A minibinder against a CRM domain-containing protein

A methionine on a helix, with leucine and valine nearby and charged residues around them, marks the site used here on the CRM domain-containing protein from an Opitutae bacterium. The binder is a helical minibinder of 73 residues. All structures and changes in binding described here are computed predictions, not laboratory measurements.

Target sequence: MIPSTGKERRTLKSMAKVRTVDIKIGKKGLTENAIKEIKIVLERDKMIKVAFSQEKIKRAELVKTLEDSLNSTLIELVGKTATFVI

Starting binder sequence: GPSLDELVRELRRRVRQASGASPAARRRILRIFRESLDNPILLQILASAIRRRFPDNRSIQRAMRRIVRRVRQ

Folding the sequences together gives this model.
């Protein structure tokens, strides 16, 4: 989903803040198994919180990959943890 | 069957009484719930959050599922 109002965006961020990390992305990056697990969680919950081990530039690349390949939307990125919705 | 208002009141009561969460966490969940009532997708996300926050509280989970089902109708 793409939030259409400030209220929706604020609500999604509040949900992101109370959600624990679903998956950690290690040095191997977005492996086929990681993407499969992410798809399962997104389909089930419509939201996922992902923790990255990579540094800022690589992390930004992985975030864009998750948005593009899974047609998801980044709601919040705090430190190395990002929350996506579909 | 119960009205949407009755289902909402039941969920709020059970969350207020739930153990294992701080009063602040319970208040935040209830605020998020009120903000999500008019959006089925937000309700699905909230339902998953409730399952994760109260994994052993089947009454809360059942109450939330009834609300999601009613809103989808």
């Amino acid at each position: 989903m793409i939030p259409s109002t400030g209220k929706e965006r604020r609500t999604l961020k509040s949900m992101a803040k109370v959600r624990t990390v679903d998956i950690k992305i290690g040095k191997k990056g977005l492996t086929e198994n990681a993407i499969k697990e992410i798809k399962i969680v997104l389909e089930r919950d419509k939201m996922i919180k992902v923790a990255f081990s990579q540094e800022k530039i690589k992390r930004a690349e992985l975030v864009k990959t998750l948005e593009d390949s899974l047609n998801s939307t980044l709601i919040e990125l705090v430190g190395k943890t990002a929350t996506f919705v579909i | 069957g119960p009205s949407l208002d009755e289902l909402v009141r039941e969920l709020r009561r059970r969350v207020r009484q739930a153990s294992g969460a701080s009063p602040a966490a319970r208040r935040r969940i209830l605020r998020i719930f009120r903000e999500s009532l008019d959006n089925p997708i937000l309700l699905q996300i909230l339902a998953s959050a409730i399952r994760r926050r109260f994994p052993d509280n089947r009454s809360i989970q059942r109450a939330m599922r009834r609300i999601v089902r009613r809103v989808r109708q």

The binder meets the target with helix 2, helix 3 and the loop between them. Each design applies swaps chosen by a script to the running best, which at first is the starting binder.

The first design makes the swap I32Q in binder helix 2, where the isoleucine rests against target S14 and M15. Think of I32Q as a large downgrade to predicted binding. The variant has no reliable modelled pose, so its contacts are unknown. A polar amide is probably a poor replacement for a branched hydrocarbon next to methionine.

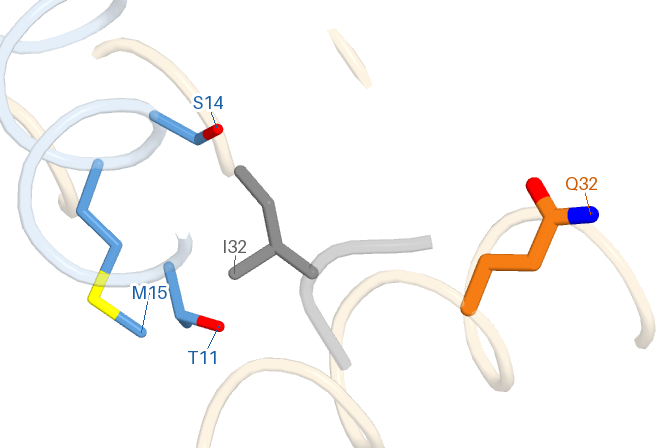
I32Q is laid onto the earlier pose, with the old side chain in gray, the new one in orange, and target T11, S14 and M15 in blue. Here and below, any dashes link polar atoms that lie close in one sampled model; a bond that most other predictions lack is treated as absent in the text.

I32K replaces the same isoleucine, again changing the side chain that meets target S14 and M15. Under I32K, the predicted affinity moves sharply downward. The binder cannot be placed with confidence. Lysine has a long carbon stem, but its charged tip is costly to take out of water. Together with the glutamine result, this suggests that position 32 needs a nonpolar side chain.

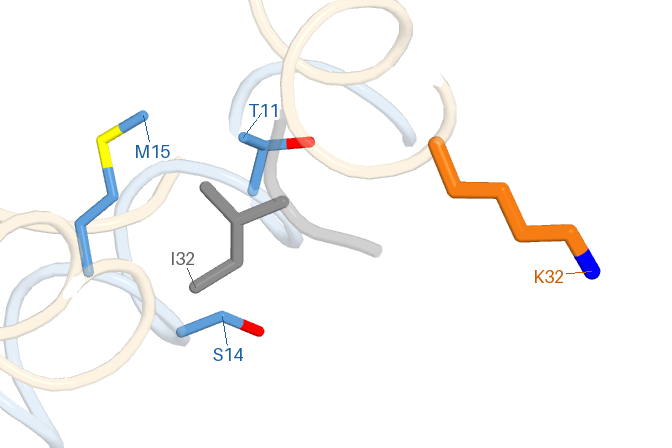
I32K is laid onto the earlier pose beside target T11, S14 and M15.

I45D changes a helix 3 isoleucine that lies against target M15, K46 and M47. Computed against the running best, I45D comes out strongly negative for binding. No dependable pose emerges. Aspartate is short and charged, and the likely cost of putting it against two methionines outweighs any attraction to target K46.

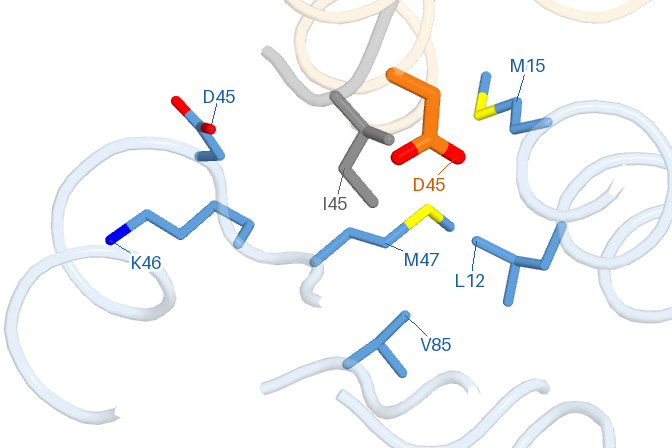
I45D is laid onto the earlier pose among target L12, M15, D45, K46, M47 and V85.

L42K alters a leucine one turn earlier in helix 3, in contact with target M1 and L12. Compared with the running best, L42K produces looser predicted binding. The drop is smaller than those at positions 32 and 45, though the pose is again uncertain. The leucine probably covers a nonpolar patch that a charged side chain suits less well.

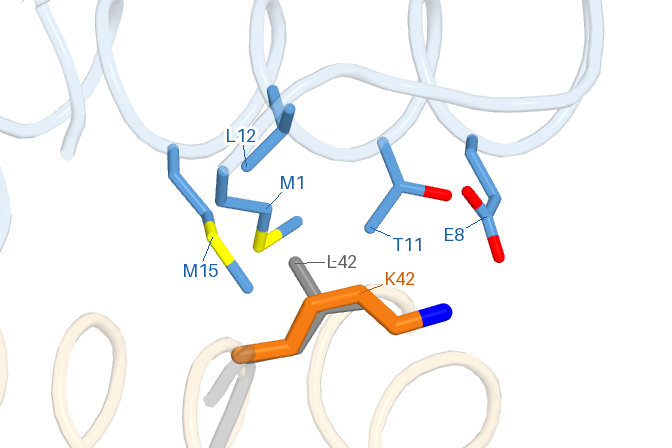
L42K is shown with target M1, E8, T11, L12 and M15.

I41Y changes the neighbouring helix 3 residue, whose only steady partner is target M1. The I41Y variant is predicted to be a stronger binder than the running best, and the swap is carried forward. The tyrosine reaches target M1, P3 and I86 and forms a hydrogen bond to the I86 backbone. Binder L42 also trades target M1 for E8 and T11, while binder E35 leaves target K7. The gain plausibly comes from a longer side chain that offers both a ring for packing and a hydroxyl for hydrogen bonding.

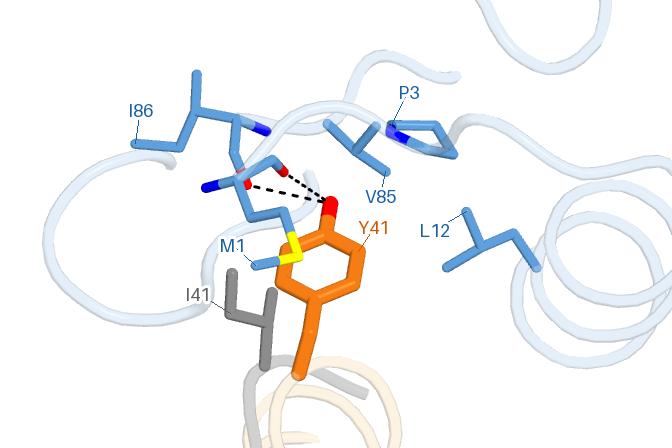
I41Y is shown with target M1, P3, L12, V85 and I86.

Y41W/L42G changes that tyrosine, with its contacts to target M1, P3 and I86, and the leucine that now sits against target E8, T11, L12 and M15. The predicted effect of Y41W/L42G on binding is strongly unfavorable. The model finds no convincing arrangement of the two proteins. Tryptophan lacks the hydroxyl, while glycine removes the leucine's packing and tends to destabilize a helix. Either swap, or both, could be responsible.

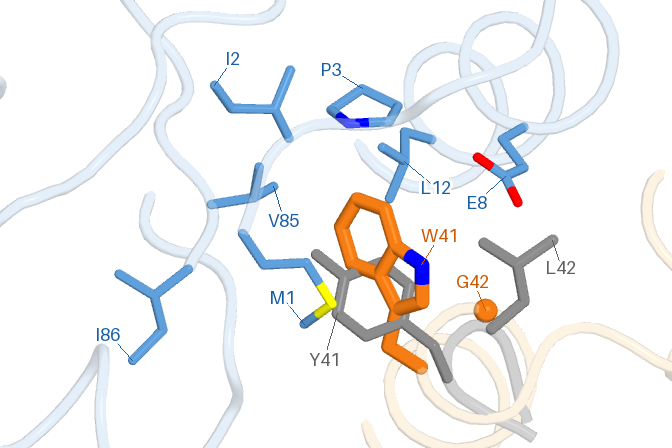
Y41W/L42G is shown with target M1, I2, P3, E8, L12, V85 and I86.

E35D/A49I shortens a helix 2 glutamate that hydrogen bonds to target T11 and enlarges a helix 3 alanine that has no consistent target contact. Think of E35D/A49I as a large upgrade to predicted binding; both swaps join I41Y in the running best. Binder D35 gives up the hydrogen bond and leans on target K7, while I49 settles against target M15, V18 and R19. Binder R28 also gains contact with target K17. Filling unused space beside the methionine is an appealing explanation, but neither swap is tested alone, so the credit belongs to the pair.

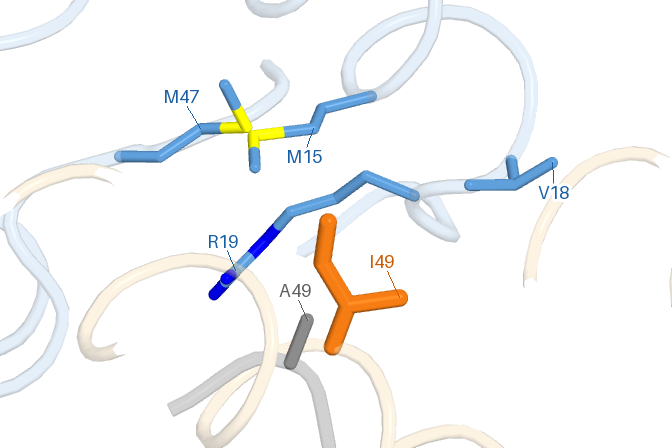
A49I is shown with target M15, V18, R19 and M47.

S36P/I49Y replaces a helix 2 serine that only grazes target T11 and M15, along with the isoleucine on target M15, V18 and R19. Under S36P/I49Y, the modelled affinity falls steeply. Binder P36 touches target K7, and Y49 keeps only target V18. Elsewhere, binder Y41 and L42 gain contacts near the target's N terminus, and R28 loses target K17. Proline may distort helix 2, and tyrosine may be too bulky for the space isoleucine fills, but their effects cannot be separated.

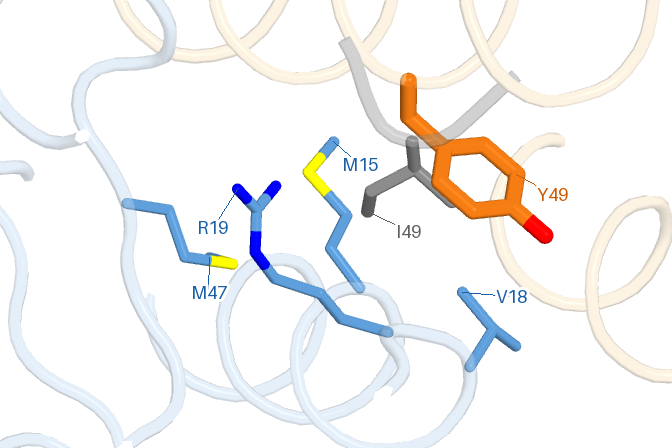
I49Y is shown with target M15, V18, R19 and M47.

R53Y changes a helix 3 arginine in faint contact with target V18 and T20. Computed against the running best, R53Y is about flat for binding and is not kept. The tyrosine lies against both residues and hydrogen bonds to the V18 backbone. Binder I32 gains target V18, while D35 loses target K7. The contacts do not explain why this fuller engagement brings no clear benefit.

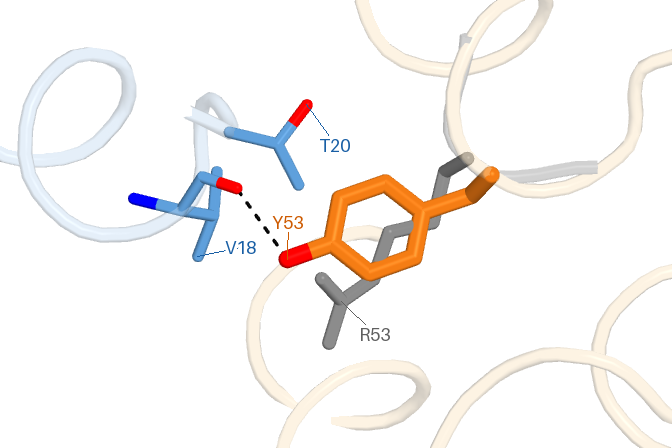
R53Y is shown with target V18 and T20.

D35V/N39R changes the helix 2 aspartate beside target K7 and a loop asparagine that hydrogen bonds to target E8. Compared with the running best, D35V/N39R produces roughly equivalent predicted binding, and neither swap is retained. Binder V35 only brushes target K7 and T11, while R39 forms a salt bridge with target E8. The bridge may be worth little more than the hydrogen bond it replaces, or the two swaps may offset each other.

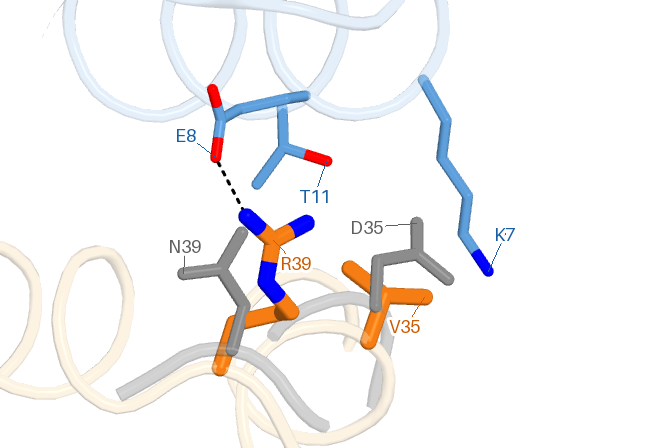
D35V/N39R is shown with target K7, E8 and T11.

L46F enlarges a helix 3 leucine that just reaches target M15. The L46F variant is predicted to bind much like the running best, so the leucine stays. The ring makes no more than glancing contact with M15 either. Binder I32 gains target V18 and Y41 gains target L12, while I49 loses target R19. Position 46 seems to lie too far from the target surface for the added bulk to matter.

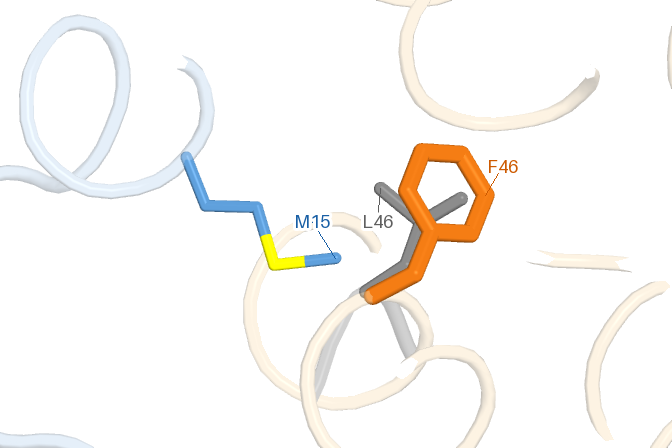
L46F is shown with target M15.

D38R reverses the charge of a binder loop residue in marginal contact with target K7. The computed effect of D38R on binding is essentially null, and the running best is unchanged. The arginine finds no lasting partner, and binder Y41 loses contact with target M1. Tolerance of either charge suggests that this position mostly faces solvent.

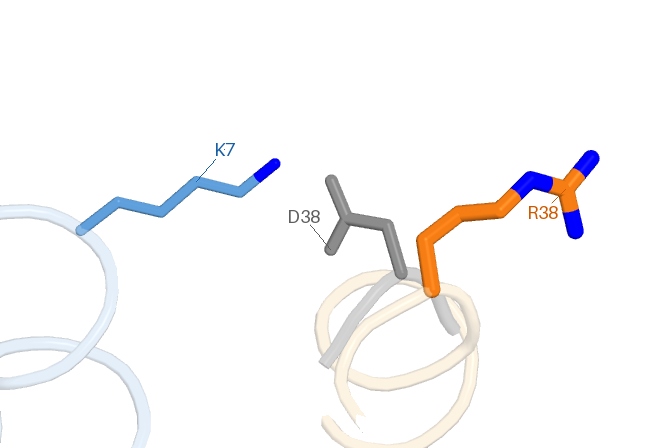
D38R is shown with target K7.

R52Q replaces a helix 3 arginine that forms a salt bridge with target D22 and hydrogen bonds to target T20 and the V21 backbone. It also lies near the positive charges of target R19 and R44. Think of R52Q as an upgrade to predicted binding, and it enters the running best. The glutamine rests on target R19 and T20 and hydrogen bonds to D22 and to both the side chain and backbone of T20. Binder Y41 loses target M1. A neutral amide probably relieves repulsion from the target arginines while preserving polar contacts, which would more than repay the lost salt bridge.

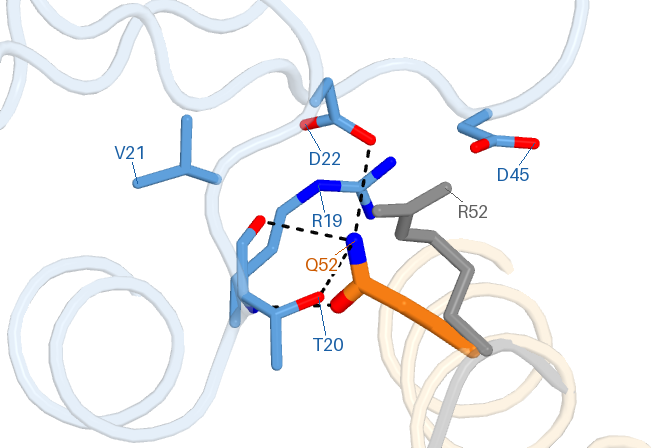
R52Q is shown with target R19, T20, V21, D22 and D45.

R28Q changes a helix 2 arginine that lies along target K17 and V18. Under R28Q, the expected affinity hardly moves, and the swap is not adopted. The glutamine keeps V18 and loses K17, which suggests that neither the K17 contact nor the positive charge at this position matters much.

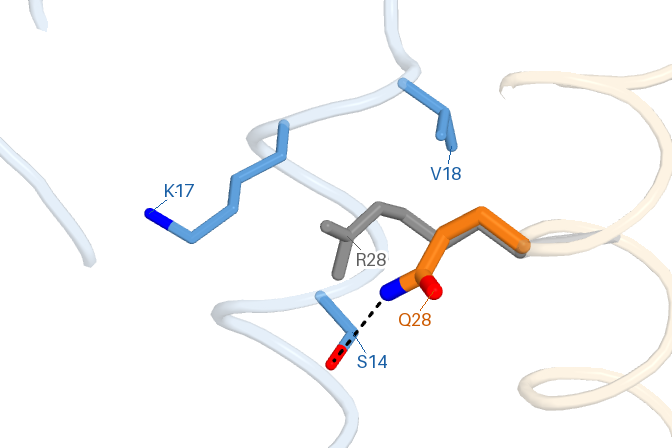
R28Q is shown with target S14, K17 and V18.

R28Q/S48T pairs that same swap beside target K17 and V18 with a change to a helix 3 serine, which hydrogen bonds to target R19 and touches target D45. Computed against the running best, R28Q/S48T is about level for binding and is set aside. Binder Q28 again holds only target V18, and T48 reproduces both contacts of the serine, presumably because it retains a hydroxyl on a small side chain.

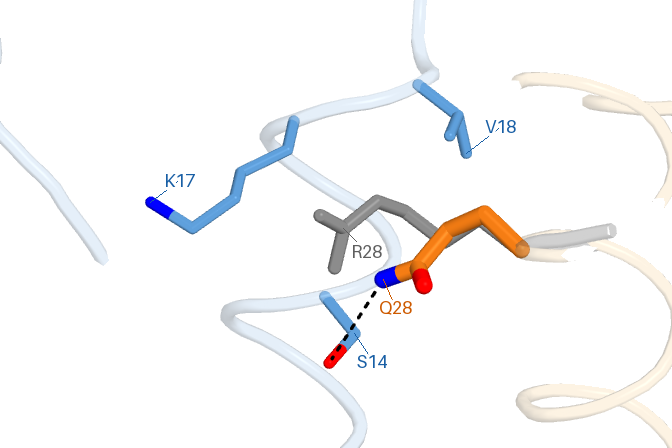
R28Q from the paired design is shown with target S14, K17 and V18.

S3E changes a loop serine near the binder's N terminus that has no regular contact with the target. Compared with the running best, S3E produces about the same predicted binding and is not kept. The glutamate finds no partner either, and is probably too distant for its charge to count.

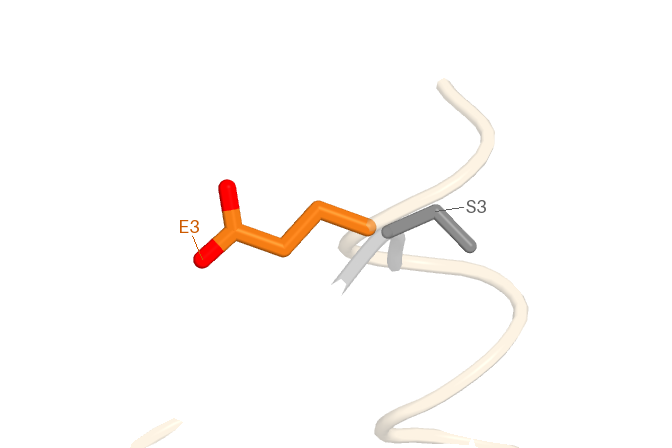
S3E is shown with no target residue close enough to draw.

The best design overall is E35D/I41Y/A49I/R52Q. It is predicted to bind far better than the starting binder, and its interface is modelled with confidence.

Final binder sequence: GPSLDELVRELRRRVRQASGASPAARRRILRIFRDSLDNPYLLQILASIIRQRFPDNRSIQRAMRRIVRRVRQ

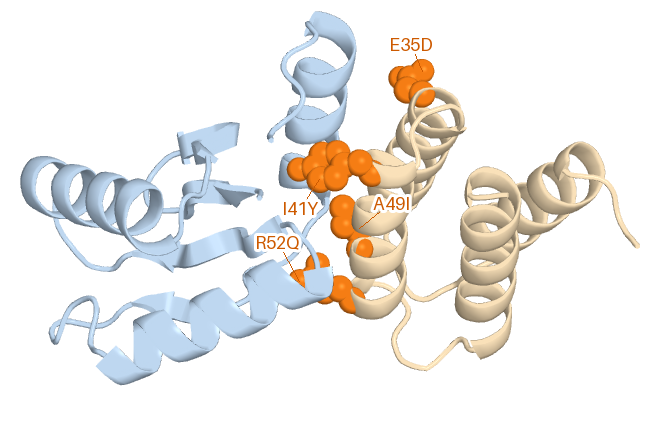
The whole final complex is shown with the target in pale blue, the binder in pale orange, and the side chains that differ from the start as orange spheres.

The predictions favor a binder that surrounds target M15 with medium-sized aliphatic side chains: I32 from helix 2, and L42, I45 and I49 from helix 3. The support for I49 comes jointly with D35. At one end of this patch they favor tyrosine at binder position 41, which reaches the backbone of target I86. At the other they favor neutral glutamine at position 52, which hydrogen bonds to target T20 and D22 without adding positive charge near target R19 and R44.

Around that core, the modelled interface keeps binder N39 on target E8, Q44 on target K46, a small hydroxyl residue at position 48 on target R19, and R51 paired with target D45, although no design tests removing these contacts. The swaps tried at binder positions 3, 28, 38, 46 and 53 make little difference. The predictions disfavor polar or charged replacements at position 32 and the charges tried at 42 and 45. They also disfavor the paired swaps that bring a larger aromatic ring together with glycine or proline in an interface helix.